# Fitting an antibody to the charged and aromatic surface of CutA

How do you grip a surface where charged side chains crowd around nonpolar ones? This site on the divalent-cation tolerance protein CutA, from Nitrososphaerota, mixes glutamates and arginines with prolines and aromatic rings. Covering it means trading contacts with water for contacts with protein.

Target sequence: MLLVLVTFPKKGEYLEFVREVVENRLAAGVNMVSVNSLYRWRGKVEEAEEVLLVIKTSAEAVKPLKEFILRNHPYEVPQIIILSPEDVHQPYLTWVLENTATDRKQ

Starting antibody Fv: VH: EVQLQESGPSLVKPSQTLSLTCSVTGDSITSGYWNWIRKFPGNKLEYMGYIFYTGITKYNPSLKSRISITRDTSKNQYYLQLNSVTTEDTATYYCARTKTGRELDYWGQGTTLTVSS VL: DVLMTQTPLSLPVSLGDQASISCRSSQSSPYPRAPKALEWYLQKPGQSPKLLIYKVSNRFSGVPDRFSGSGSGTDFTLKISRVEAEDLGVYYCFQSLHWPPTFGAGTKLELK

Here is the predicted structure of the unmutated complex.
Amino acid sequence: MLLVLVTFPKKGEYLEFVREVVENRLAAGVNMVSVNSLYRWRGKVEEAEEVLLVIKTSAEAVKPLKEFILRNHPYEVPQIIILSPEDVHQPYLTWVLENTATDRKQ
Amino acid sequence: EVQLQESGPSLVKPSQTLSLTCSVTGDSITSGYWNWIRKFPGNKLEYMGYIFYTGITKYNPSLKSRISITRDTSKNQYYLQLNSVTTEDTATYYCARTKTGRELDYWGQGTTLTVSS
Amino acid sequence: DVLMTQTPLSLPVSLGDQASISCRSSQSSPYPRAPKALEWYLQKPGQSPKLLIYKVSNRFSGVPDRFSGSGSGTDFTLKISRVEAEDLGVYYCFQSLHWPPTFGAGTKLELK
């Protein structure tokens, strides 16, 4: 499985985005964590209230997931970080793979 | 070279379902976004919706409940259905591709559909 | 829906003139990092629309360098440095930042 870290603005419609990715099997599940962010953008230090999405997905689904994020994200350069876990509890891994298999949509 | 071509009937009666086909050559609909747009008499353009290559659809809220976009990857075709049409649905219908951005980079030639009794 | 207001609606020119077309959106993004999701299309008589400019200022493949796009926030401009006969037709701006994506009403570039 893969983890994808994405931030959305807190005041945006990130809940609809999360619903779309889970319902369409681009992700098995998403944790949503409120964060305060500090970052440099165009020579200025910006502060923002954001939501960190921890997206649980698969090697099969990660490419279309990233493309869907890029199309539907409110930022020009969104935070998209893809991580490979060192270890995963096997029943959880099976559940993630079953819920991101695109062949089940035939 | 990427080519898109719309096909379907040129005349539909009110209350019926409009059905159009977009045939794609020079690219596969197994990647990217596949859009429908229409141009009304008077040259107004309306974005109707897309089907993503995974089968995910997203529609203009103005057409909600009436619109359906589907595909057949084995034929490299995608389809538009618009239910319960009225004379206000008379337009030229275009299919168009979005590759990786948001822009509509290649369009079909368009097909004119008239809704009349 | 986001309203895209184009001015002028009709632009009569002589060949070789500079032309300028304005597009104003009814909304902009509240986010500093919002994408530049503004395109320009040309529809020549008897043809389908063709992409000219994407992401405000990038020319699509095969588009001559006499076409340039600029703008930010709610105000966008397409310029043609020297109008040629092949440039005549209807120009549309298009925003895809807000759902649903919307087009301007068009600007007809025509000979005087």

All structures and binding outcomes here are computational predictions, not experimental measurements. Binder residues are marked HC (heavy chain) or LC (light chain) and numbered sequentially along each chain; unmarked residues are CutA's. Each step modifies the current lead and is compared with it.

## The CDR-H2 region

Step 1, HC I56Q, is strongly disfavored by the calculation. HC Ile56 rests against Asn24 and Leu26, whereas the glutamine variant cannot be placed reliably on the target. A polar amide plausibly suits the leucine poorly, though there is no trustworthy structure to check.

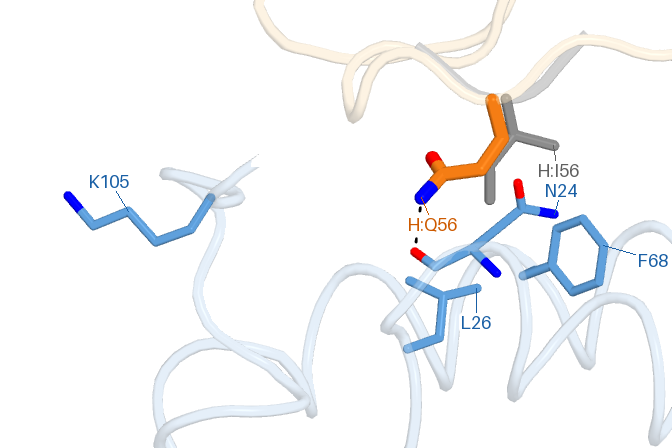
HC I56Q near Asn24, Leu26 and Phe68, with the old side chain gray, the new one orange and target residues blue. In every panel, a dashed line is a polar contact in that particular model; the text counts only contacts that most of the models share.

In step 2, HC Y50V ranks far worse. HC Tyr50 lies against Arg71, and with valine the model finds no dependable binding arrangement. A short, branched side chain may be unable to replace the ring's broad surface, at the interface or within the antibody.

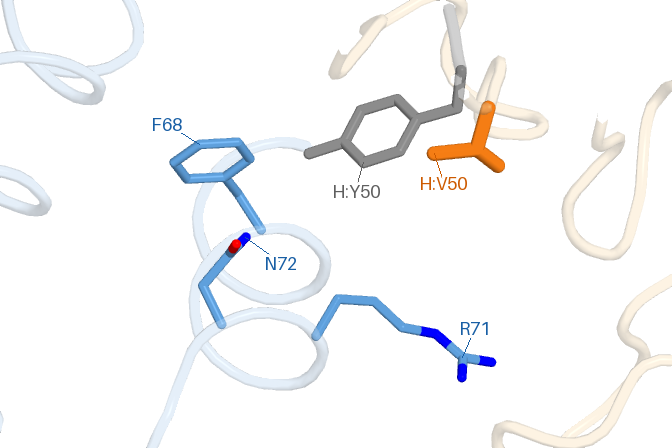
HC Y50V with target Phe68, Arg71 and Asn72.

## CDR-L1 and CDR-H1

Step 3, LC Y31R, leaves predicted binding about the same. The tyrosine touches Pro9, Pro74 and Tyr75 and hydrogen-bonds to the Gly12 backbone. Arginine keeps Pro9 and bonds to the Lys11 backbone instead, so the ring seems dispensable. The starting design remains the current lead.

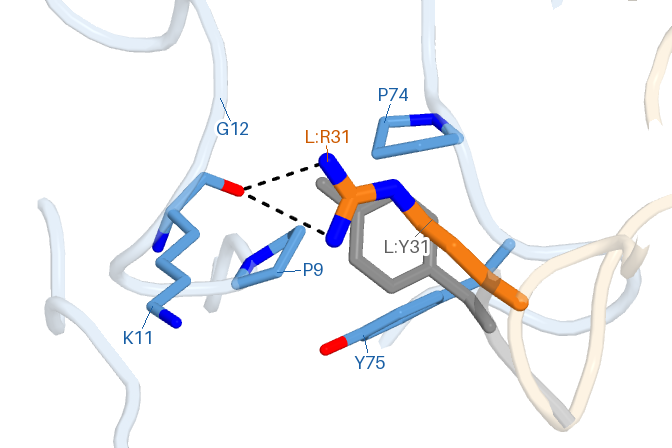
LC Y31R beside target Pro9, Lys11, Gly12, Pro74 and Tyr75.

HC Y33F, in step 4, is predicted to improve binding and is carried forward. Removing the hydroxyl sacrifices a hydrogen bond to the Glu67 backbone, while the ring stays against Arg71. Perhaps that bond does not repay the cost of taking the hydroxyl out of water.

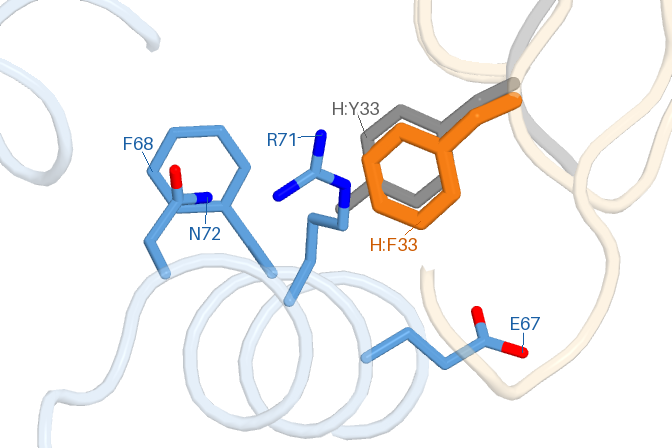
HC Y33F with target Glu67, Phe68, Arg71 and Asn72.

## Charges in CDR-L1 and CDR-H3

Step 5 pairs LC P32D with LC K36H and ranks about level with the current lead. The proline's backbone hydrogen bond to Trp41 disappears, and aspartate puts a negative charge near Glu46. Histidine removes lysine's like-charge pairing with Arg42 but only grazes Arg42 and Glu76. The effects could cancel, or both be small.

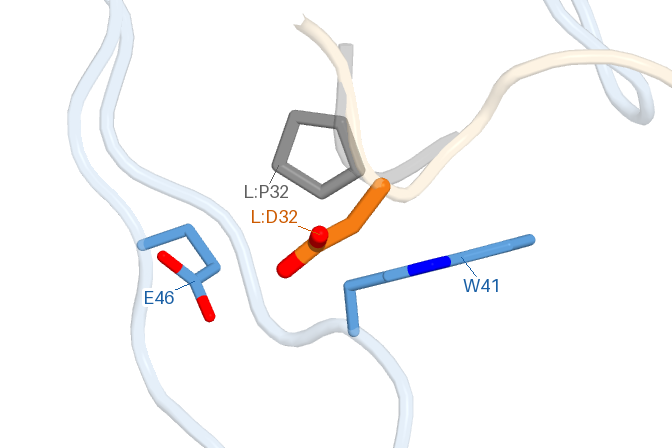
LC P32D next to target Trp41 and Glu46.

The calculation is indifferent to step 6, HC E103I. Neither side chain at this CDR-H3 position keeps a consistent contact with CutA, which may be why losing the charge matters so little.

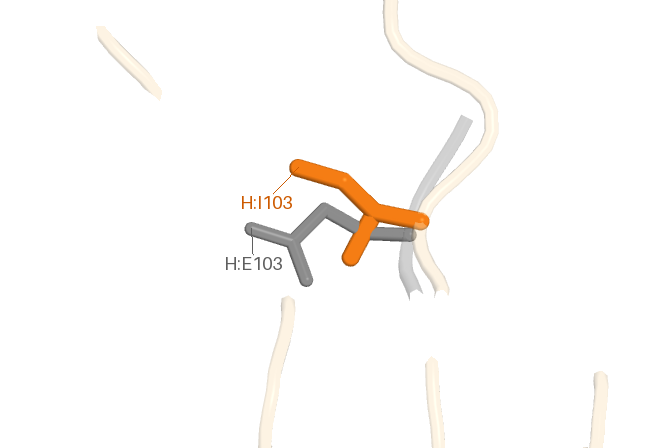
HC E103I, with no target residue close enough to draw.

Step 7 combines HC R102Q and LC Y31D, with no clear change in predicted binding. HC Arg102 hydrogen-bonds to the backbones of Arg71 and His73, despite lying against Arg71's like charge. Glutamine removes that repulsion and keeps the Arg71 contacts, but loses the His73 bond. LC Asp31 retains only Tyr75.

Elsewhere, HC Phe33 reaches Phe68, while HC Tyr47 and HC Tyr50 gain contacts with Arg71, possibly offsetting the losses. The current lead still carries only HC Y33F.

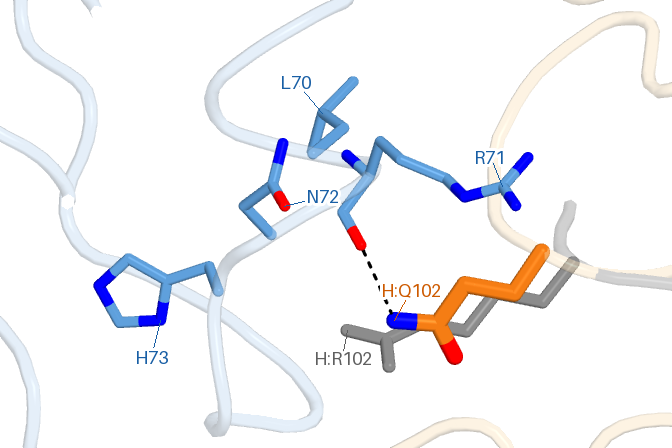
HC R102Q with target Leu70, Arg71, Asn72 and His73.

With LC K36R, step 8 ranks much the same. Lysine sits near the positive Arg42; arginine no longer does, but merely brushes Glu76. Relieving this like-charge pairing appears to buy little.

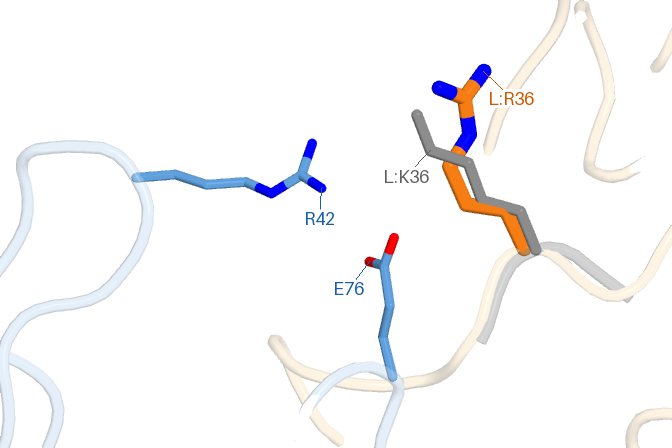
LC K36R near target Arg42 and Glu76.

## Around Pro64 and Trp41

Step 9, HC T54V, is favored by the calculation and joins the current lead. Both side chains sit against Pro64. Valine has nearly threonine's shape, with a methyl replacing the hydroxyl, so the likely benefit is a better nonpolar match to the proline ring.

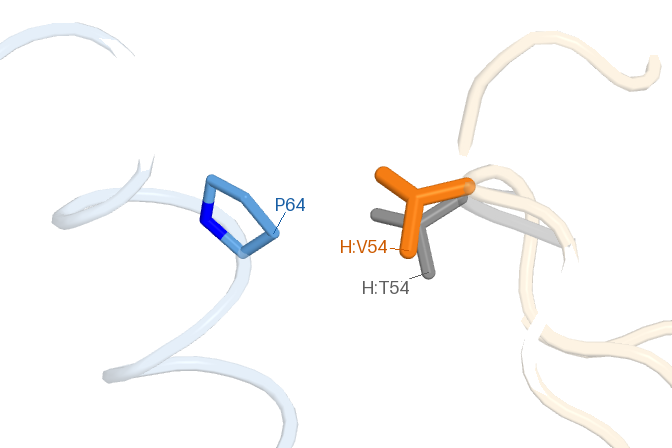
HC T54V beside target Pro64.

LC P32L makes no real difference to the ranking in step 10 and is set aside. Leucine lies against Trp41 and Glu46, but the backbone hydrogen bond to Trp41 goes, as does HC Tyr53's packing against Glu67. The added nonpolar contact may only compensate for what is lost.

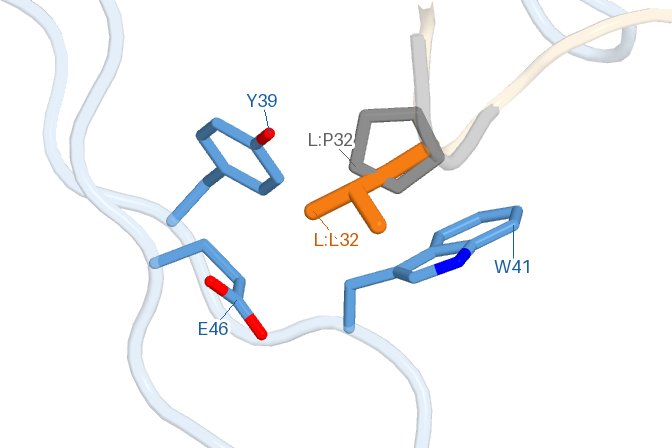
LC P32L with target Tyr39, Trp41 and Glu46.

## Around Phe68 and the Pro74 loop

Step 11 introduces HC F33W and LC P35A, and the pair is more likely to bind, by the model. Both are carried forward. The larger tryptophan ring keeps Arg71 and extends to Phe68. Alanine keeps proline's contact with Tyr75, gives up Glu76 and forms a backbone-to-backbone hydrogen bond with Pro74. Proline lacks a backbone NH, so replacing it plausibly makes this bond possible.

Meanwhile, LC Lys36 settles against Glu76 and HC Lys58 loses its hydrogen bond to Asn72. This step alone cannot divide the credit between the mutations.

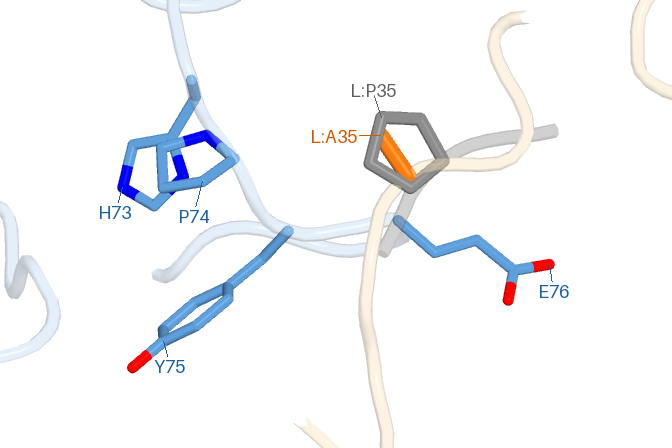
LC P35A alongside target His73, Pro74, Tyr75 and Glu76.

Step 12, the reversal HC W33F, ranks about the same. The Phe68 contact goes, Arg71 stays, and HC Lys58 regains Asn72. Since either ring serves, LC P35A is the likelier source of the previous gain. The current lead keeps tryptophan.

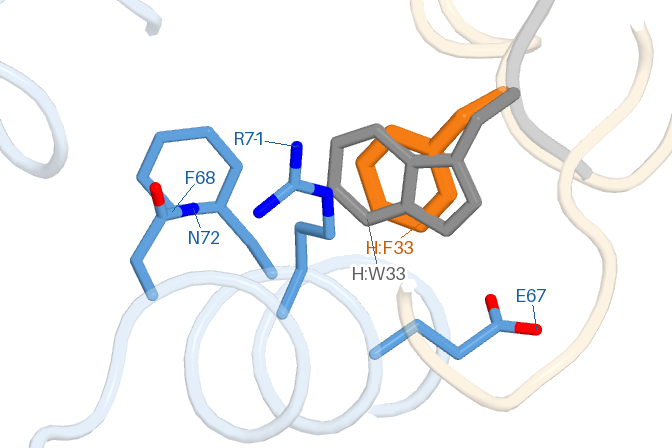
HC W33F with target Glu67, Phe68, Arg71 and Asn72.

## The light chain across the loops and strands

In step 13, LC P32E is neither favored nor disfavored. Glutamate makes only glancing contact with Trp41 and Glu46 and loses proline's backbone hydrogen bond, while LC Tyr31 gains one to the Lys11 backbone. Together with the aspartate and leucine variants, this suggests a permissive position.

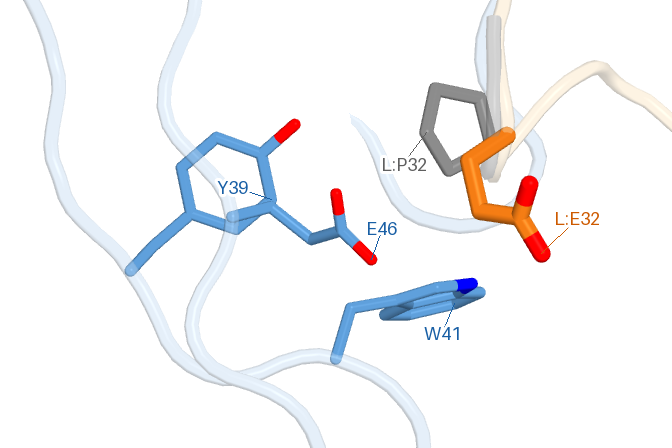
LC P32E near target Tyr39, Trp41 and Glu46.

Predicted binding holds steady in step 14, LC A35Q with LC S96Q. LC Gln35 shifts its side-chain contact from Tyr75 to Pro74 and preserves the backbone bond, consistent with the main chain mattering most here. LC Gln96 in CDR-L3, like the serine, hardly reaches Arg71. New heavy-chain contacts with Leu70, Asn72 and Gln106 bring no net gain, and neither mutation is kept.

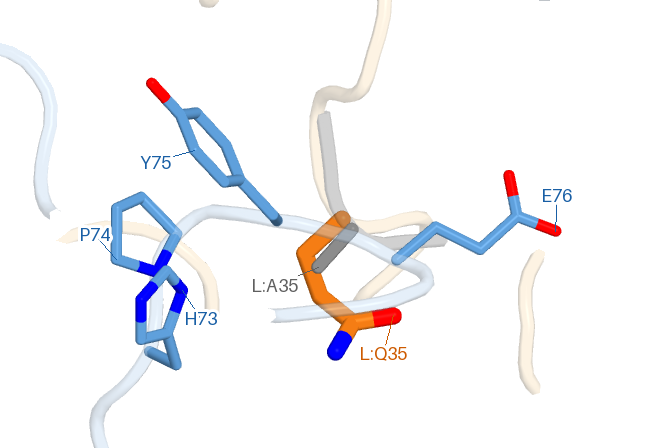
LC A35Q with target His73, Pro74, Tyr75 and Glu76.

Step 15, LC R33S with LC L97I, is predicted to impair binding and is dropped. LC Arg33 lies against Tyr39, Trp41 and Tyr75 and forms a salt bridge with Glu50, an excellent setting for a long cation. Serine keeps only Trp41 and the backbone bond to Glu76.

LC Ile97 loses leucine's faint touch on Pro74, and LC Tyr31 gains a bond to the Lys11 backbone. Losing the arginine is the more plausible cause of the decline, although the mutations are not tested separately.

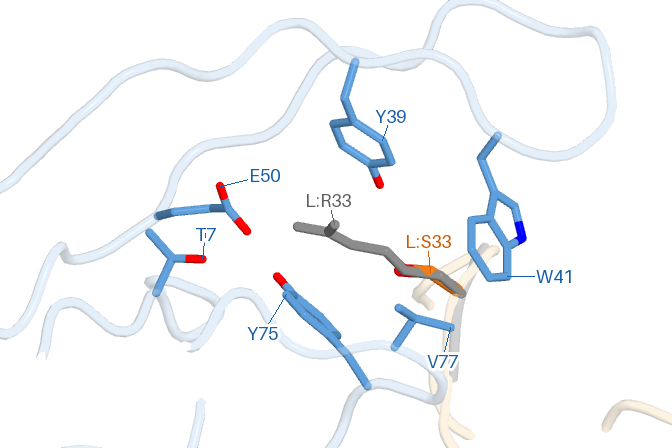
LC R33S among target Thr7, Tyr39, Trp41, Glu50, Tyr75 and Val77.

## What this surface asks of a binder

The best design comes from step 11 and differs from the start by HC Y33W, HC T54V and LC P35A. It ranks far better than the starting antibody, and its predicted interface is confident.

Its sequence: VH: EVQLQESGPSLVKPSQTLSLTCSVTGDSITSGWWNWIRKFPGNKLEYMGYIFYVGITKYNPSLKSRISITRDTSKNQYYLQLNSVTTEDTATYYCARTKTGRELDYWGQGTTLTVSS VL: DVLMTQTPLSLPVSLGDQASISCRSSQSSPYPRAAKALEWYLQKPGQSPKLLIYKVSNRFSGVPDRFSGSGSGTDFTLKISRVEAEDLGVYYCFQSLHWPPTFGAGTKLELK

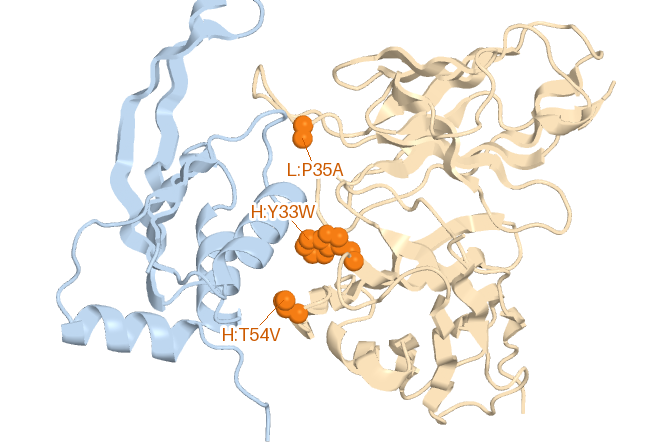
The whole complex, with the target pale blue, the binder pale orange and side chains that differ from the start as orange spheres.

On the helical side, the predictions favor nonpolar cover: isoleucine at HC 56 against Leu26, valine at HC 54 against Pro64, and phenylalanine or tryptophan at HC 33 against Arg71. HC Phe52, HC Tyr53 and the HC Lys58 salt bridge with Glu20 complete this face but are never varied. The predictions also favor keeping HC Tyr50, although it has no steady target contact in the best design.

On the loop and strand side, they appear to favor arginine at LC 33, reaching through the aromatics to Glu50, and a non-proline residue at LC 35 whose backbone can bond to Pro74. LC 31, 32 and 36 and HC 102 and 103 tolerate the changes tried, without predicted benefit.

The model's clearest warnings are against making HC 56 polar or shrinking HC 50, with shortening LC 33 a probable further risk. Overall, it favors matching nonpolar surfaces and satisfying the backbone over simply adding contacts or removing nearby like charges.